# Side-chain substitutions in a minibinder against a LAGLIDADG protein

The target is a bacterial homing endonuclease LAGLIDADG domain-containing protein.

Target sequence: MVKMCSVRKISRKGLKSTEVGYFLAGFVEGEGSFNVSLHRKDDYKLGWQVVLSFNVSQKDRTILDMLKDKLKCGIIKTRRRDDLHSFDVTKAADIVEKVIPYFSKYPVMSRSKVVNFEIFCSIAELV

Starting binder sequence: DREAKRRLIEFILEFAREQGAPEQARNLQAILDGFDGMSDDEVERAFQAALFETISVLRMIKARQ

In silico complex, binder last:
């Protein structure tokens, strides 16, 4: 707080793509979810749809906009009652081609999140 | 939410049964039979175990093709 928080412009141009990647992985470690769900869908070949999604929620859009920019996919929704923003990726192609490769390169670290991501990836390979 | 997790495990069990995966269905049923007695930590581990059973069923389906 003592440092020049409002007097000098803070430049983000000095951050490398890899530095942003590890920053976003750390943020996703705390605030993100790699989700698996199953829905009964009679018009699917097996009668079931396996749904993969990636979600991050935050009151401030700044990091969500960064995620969307770096992943080149996803949508940002806003919950009306308290302006909570949500970045959501639900298209299977985007999960497989964008989300998974990004967080394989810039991984989450806690044991629970690593297991969750590995399950997420395994299911993505099988569907 | 533990009820959402229970519902998903129930869907996975139904899926496993319909796909002819009796070992996976047995494991999923055992999870559900003990579910009400689980702590929150146990629910989280059981949920991850149920998702591993989903991987096993999907692998079985893929091997049939």
């Amino acid at each position: 707080m003592v440092k020049m928080c409002s007097v000098r412009k803070i430049s983000r141009k000095g951050l490398k793509s890899t530095e942003v990647g590890y920053f976003l992985a750390g943020f996703v470690e705390g605030e993100g979810s790699f989700n698996v769900s199953l829905h009964r869908k009679d018009d699917y070949k097996l009668g079931w749809q396996v749904v993969l999604s990636f979600n991050v929620s935050q009151k401030d859009r700044t990091i969500l906009d960064m995620l969307k920019d770096k992943l080149k996919c996803g949508i940002i929704k806003t919950r009306r009652r308290d302006d909570l923003h949500s970045f959501d990726v639900t298209k299977a192609a985007d999960i497989v081609e964008k989300v998974i490769p990004y967080f394989s390169k810039y991984p989450v670290m806690s044991r629970s999140k690593v297991v969750n991501f590995e399950i997420f990836c395994s299911i993505a390979e099988l569907v | 939410d533990r009820e959402a997790k229970r519902r998903l495990i129930e869907f996975i069990l139904e899926f496993a049964r319909e796909q002819g995966a009796p070992e996976q269905a047995r494991n999923l049923q055992a999870i559900l039979d003990g579910f009400d007695g689980m702590s929150d930590d146990e629910v989280e581990r059981a949920f991850q175990a149920a998702l591993f059973e989903t991987i096993s069923v999907l692998r079985m389906i893929k091997a049939r093709q």

All structures and binding effects described here are computed, and none is measured.

## Round 1: I12->L

I12, in the binder's first helix, rests against target L38. Substituting leucine gives a predicted loss, and the starting design remains the incumbent.

The variant cannot be placed on the target with confidence. Leucine matches isoleucine in size and hydrophobicity, so the fit here probably depends on where the side chain branches.

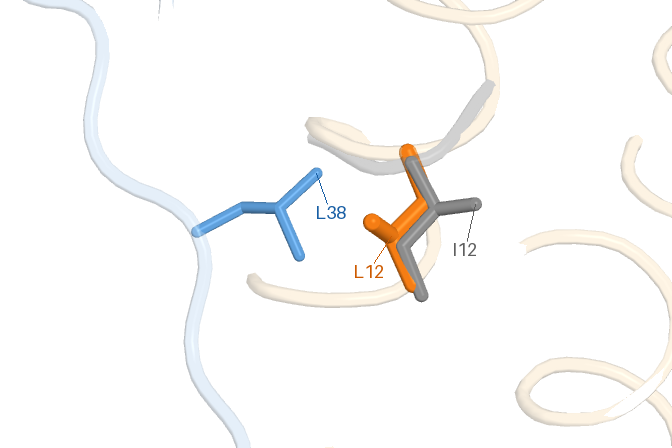
I12->L laid onto the earlier design's pose beside target L38, with the old side chain in gray, the new one in orange and the target in blue. These views use one predicted model apiece and draw its polar contacts as dashes; a bond that most other predictions lack is treated as absent in the text.

## Round 2: F52->W

F52, in the binder's third helix, has no stable contact with the target. Tryptophan leaves predicted binding about the same and is not kept.

W52 does reach target I119. The added contact may be too peripheral to matter, or accommodating the larger ring may offset it.

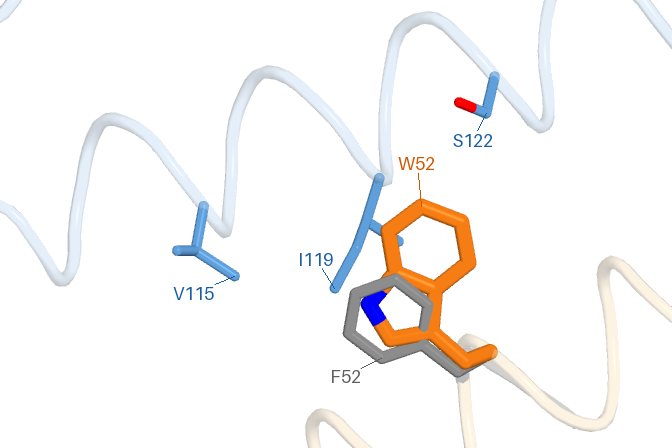
F52->W, shown with target V115, I119 and S122.

## Round 3: F52->Y

The same binder phenylalanine, still without a regular partner on the target, becomes tyrosine. The result is a predicted gain, and Y52 enters the incumbent.

Y52 makes no consistent target contact in this model either, so contacts do not explain the gain. Its hydroxyl may simply suit a partly exposed position.

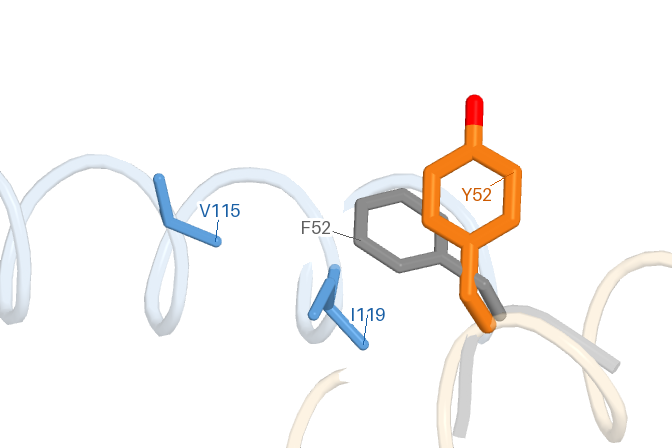
F52->Y near target V115 and I119.

## Round 4: R59->A

Binder R59, in helix 3, lies against target L126. Cutting it back to alanine causes a large predicted loss, so arginine stays.

No reliable bound arrangement emerges. Arginine has a long nonpolar stem that can cover a leucine, and alanine probably falls short of that surface while also giving up the charged tip.

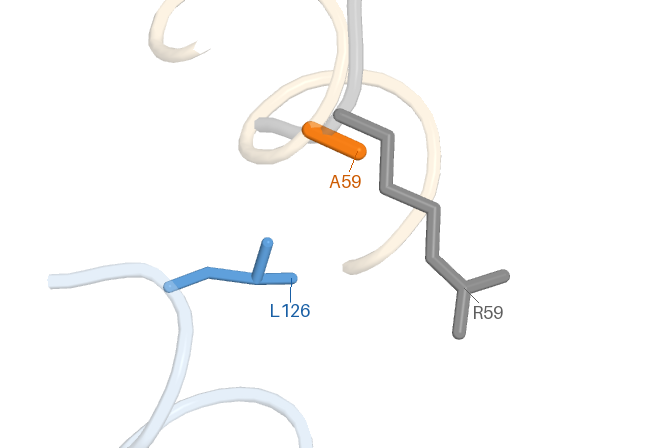
R59->A superposed on the earlier design's pose, with target L126.

## Round 5: R59->L

Leucine now replaces binder R59 at its contact with target L126. Again the predicted loss is large, and the incumbent stands.

This variant's placement is also uncertain. Since neither a small nor a larger hydrophobic residue serves, the position likely depends on arginine's reach, its charge or both.

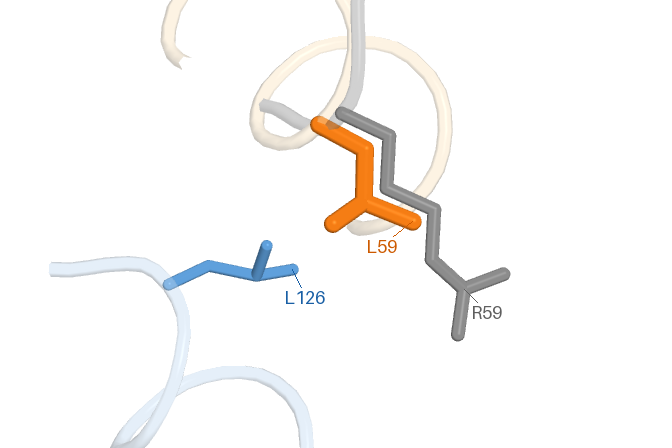
R59->L overlaid on the earlier design's pose next to target L126.

## Round 6: F15->V

The ring of binder F15, in helix 1, sits against target L38 and W48. A large predicted loss follows the change to valine, which is discarded.

The model finds no dependable pose. Valine is probably too short to span both target residues, and it lacks the broad aromatic surface that pairs well with tryptophan.

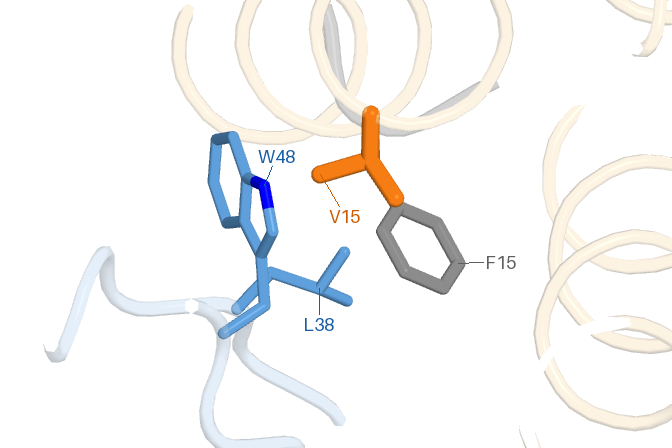
F15->V placed on the earlier design's pose, with target L38 and W48.

## Round 7: I55->K

Binder I55, in helix 3, nestles among target I119, S122, I123 and L126. With lysine there, the design takes a large predicted loss, and isoleucine is retained.

The complex is no longer modelled with confidence. This patch of target helix is mostly hydrophobic, so the likely cost is burying a charge with nothing to neutralize it.

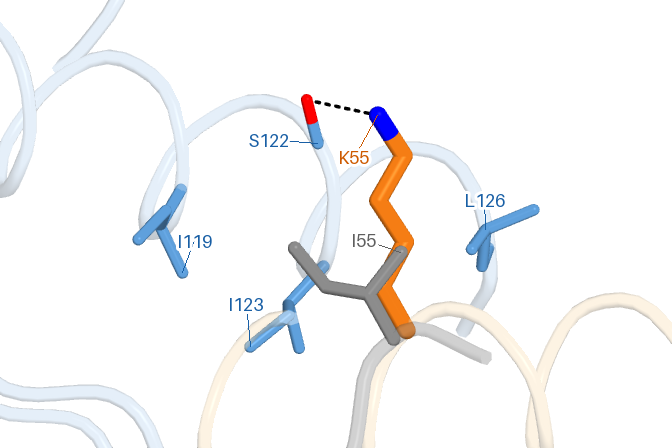
I55->K with target I119, S122, I123 and L126.

## Round 8: E18->D

Binder E18, in helix 1, forms a salt bridge with target R40 and both hydrogen-bonds to and leans on target W48. Shortening it to aspartate brings a predicted gain. The incumbent now carries D18 and Y52.

D18 keeps the salt bridge and the hydrogen bond but drops the packing against W48. A shorter acid has fewer rotatable bonds, so it may hold the same polar partners at a lower cost in flexibility.

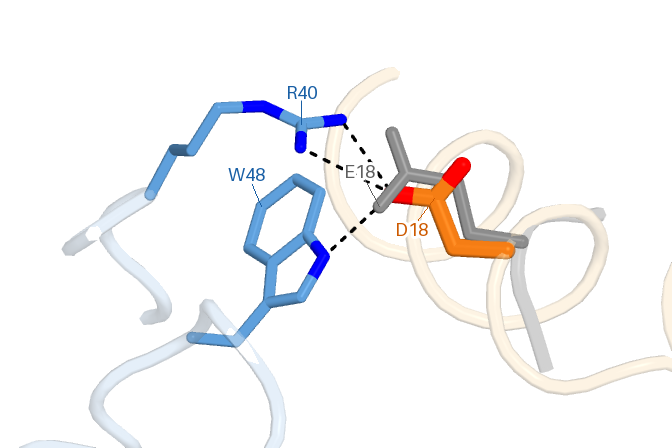
E18->D beside target R40 and W48.

## Round 9: F15->L

Binder F15, which touches target L38 and W48, changes to leucine. The substitution produces a large predicted loss and is dropped.

There is no trustworthy pose from which to read new contacts. Leucine is larger than valine and more comfortable in a helix, so the shared outcome suggests that the ring's size or flat shape is what counts.

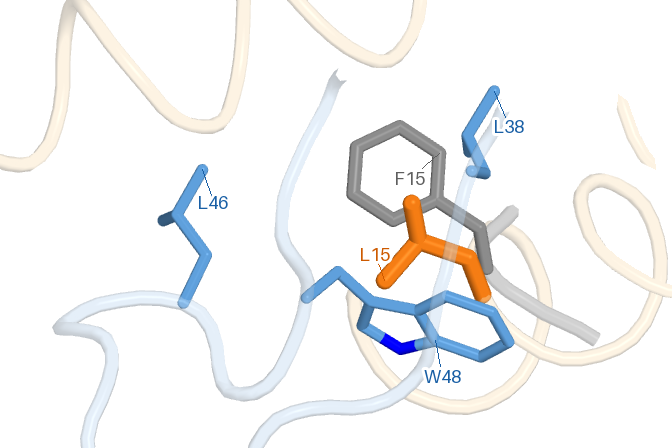
F15->L laid onto the earlier design's pose, with target L38, L46 and W48.

## Round 10: F11->N

F11, in binder helix 1, presses against target W48. Asparagine in its place yields a large predicted gain, and N11 joins D18 and Y52 in the incumbent.

N11 still touches W48 and adds a hydrogen bond to the backbone of target L38. That bond may contribute, but so may removing a bulky hydrophobic ring from beside the polar backbone of a target strand. This round cannot separate the two effects.

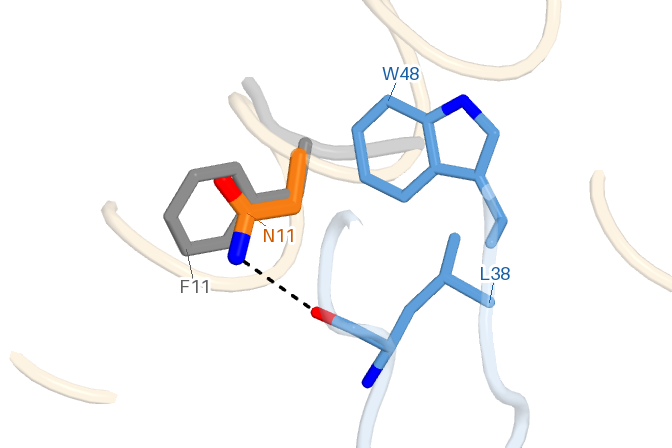
F11->N with target L38 and W48.

## Round 11: N11->Q

Binder N11, bonded to the target L38 backbone and touching target W48, lengthens to glutamine. Predicted binding is essentially unchanged, so N11 remains.

Q11 makes both of the same contacts. The site appears to have room for an extra methylene without benefiting from it.

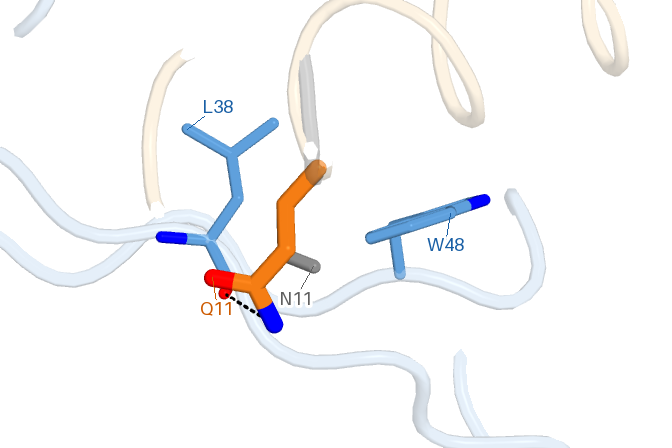
N11->Q alongside target L38 and W48.

## Round 12: K62->W

Near the end of binder helix 3, K62 only grazes target E125 and L126. Tryptophan leads to a predicted loss and is not carried forward.

W62 hydrogen-bonds to the backbone of target L126, while farther along the interface binder Q48 loses its hydrogen bond to target N116. The bulky ring may shift the helix, trading one bond for another. Removing a positive charge near E125 could also play a part.

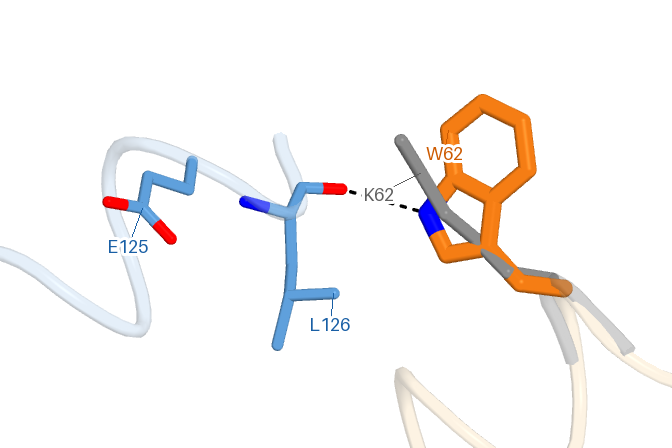
K62->W near target E125 and L126.

## Round 13: E44->T

Binder E44, early in helix 3, hydrogen-bonds to target N116. Threonine gives neither a clear predicted gain nor a loss, and the incumbent keeps E44.

T44 merely brushes target S112, and the bond from binder Q48 to target N116 disappears as well. The bonds to N116 therefore seem dispensable, which suggests that losing one does not by itself explain round 12.

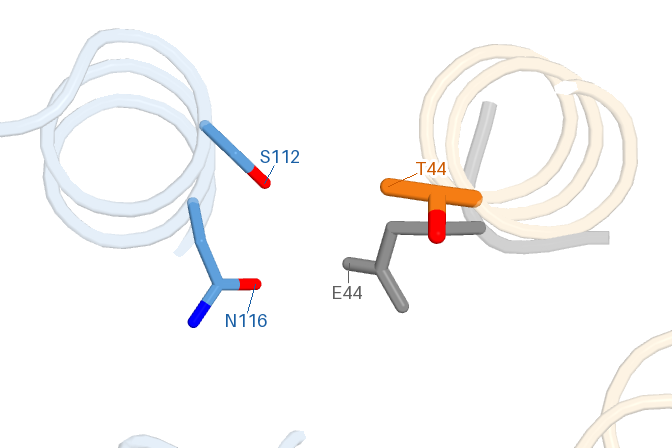
E44->T with target S112 and N116.

## Round 14: F15->L

Leucine again replaces binder F15 against target L38 and W48, this time with N11 one helical turn away. The outcome is a large predicted loss, leaving F15 in place.

Here L15 is modelled touching both target residues. Elsewhere, binder Q19 loses its hydrogen bond to the target L46 backbone, and binder Q48 loses its bond to target N116. Leucine reaches the same neighbours but probably fills the space less well, altering how the binder sits.

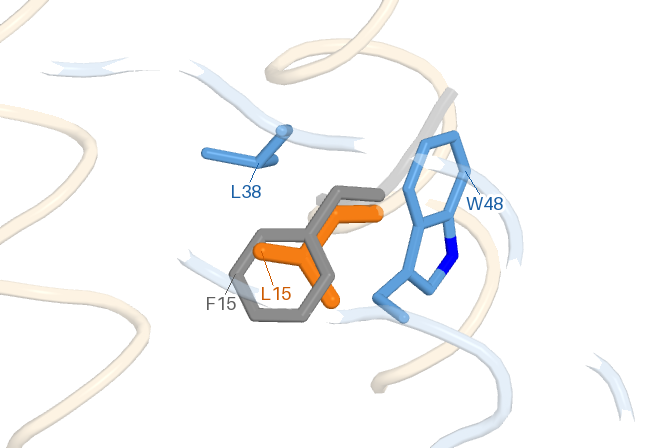
F15->L beside target L38 and W48.

## Round 15: F47->M

F47, in binder helix 3, makes no persistent contact with the target. A predicted gain comes with methionine, and M47 is added to the incumbent.

M47 does not engage the target either, and binder L8 loses its contact with target L38, so the contacts offer no explanation. One possibility is that the flexible side chain lets the binder's own helices settle together differently.

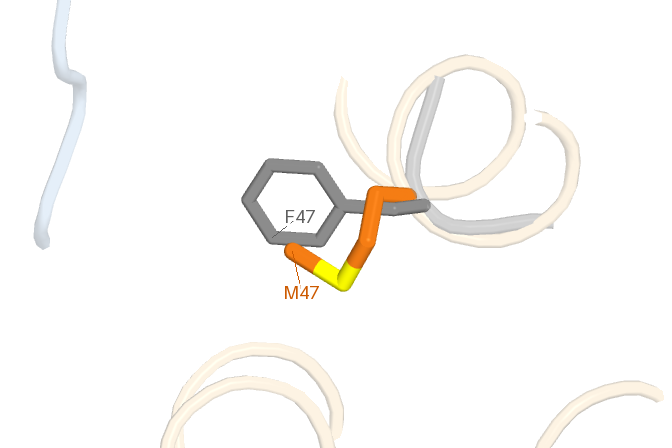
F47->M, with no target residue close enough to be drawn.

## Round 16: N11->K

Binder N11, with its hydrogen bond to the target L38 backbone and its contact with target W48, becomes lysine. The prediction holds about level, and asparagine is kept.

K11 lies against W48 but makes no backbone bond. That bond is thus unlikely to be the whole reason for the gain in round 10. A better inference is that this position prefers a polar, nonaromatic side chain that can still touch W48.

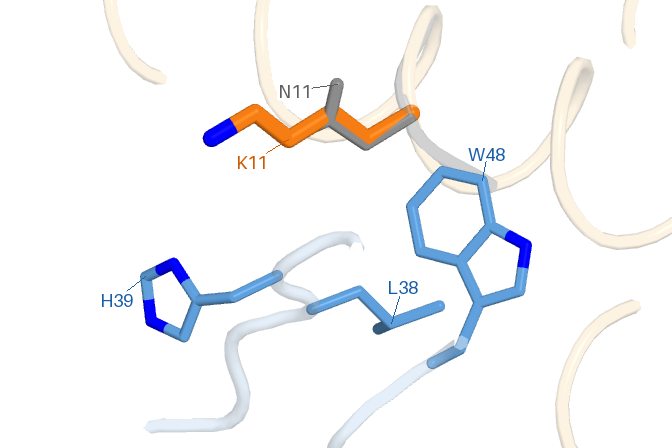
N11->K with target L38, H39 and W48.

## Round 17: I61->Y

Binder I61, late in helix 3, meets L46 in a target loop. Tyrosine makes no appreciable difference to predicted binding, and the incumbent is unchanged.

Y61 keeps the L46 contact. Binder F15 now also reaches L46, while binder N11 no longer packs against target W48. These shifts may cancel, or the loop may be adaptable enough to accept either side chain.

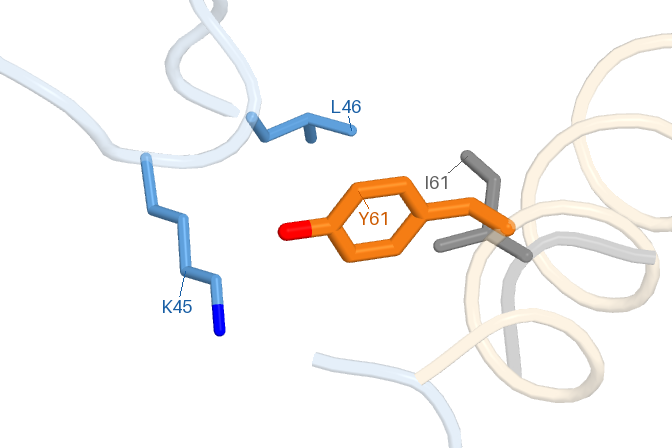
I61->Y near target K45 and L46.

## The final design

The best design overall is the incumbent from round 15, carrying F11->N/E18->D/F47->M/F52->Y. It shows a large predicted gain over the start, and its interface is modelled with confidence.

Final binder sequence: DREAKRRLIENILEFARDQGAPEQARNLQAILDGFDGMSDDEVERAMQAALYETISVLRMIKARQ

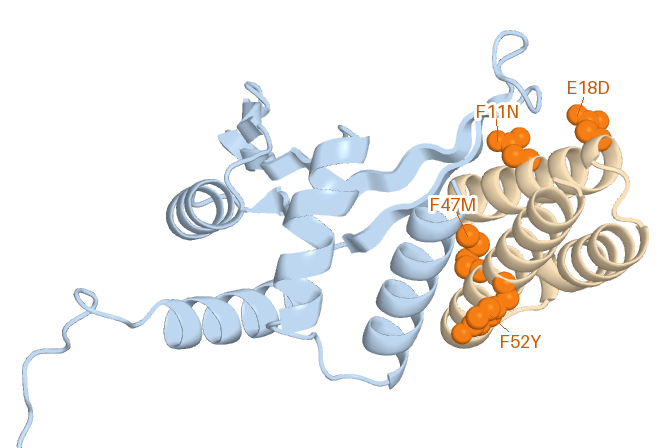
The whole final complex, with the target in pale blue, the binder in pale orange and the side chains that differ from the start as orange spheres.

## What this target wants from a binder

The predictions favor two binder helices covering hydrophobic patches, with polar groups around them. Helix 1 covers the target's strand residues L38 and W48, where the preferred side chains are phenylalanine at 15 and isoleucine at 12. Binder acids at 14 and 18 pair with target R40, with aspartate preferred to glutamate at 18. Position 11 favors a polar residue: asparagine gives a large predicted gain over phenylalanine, and glutamine and lysine do about as well as asparagine.

On binder helix 3, the predictions favor keeping hydrophobic I55 among target I119, S122, I123 and L126, and the long, charged R59 against L126. Binder Q48, L51 and L58 extend this surface in the model but are untested. Tyrosine is favored at 52, where it touches target V115 and I119 in the final complex, and methionine is favored at 47 without any steady target contact. Binder positions 44 and 61 each tolerate the one alternative tried.

The substitutions to avoid, by these predictions, are smaller aliphatic residues at 15, leucine at 12, lysine at 55, alanine or leucine at 59, and tryptophan at 62. An added contact alone does not ensure a predicted gain, and the favored designs leave the central hydrophobic packing intact while adjusting the residues around it.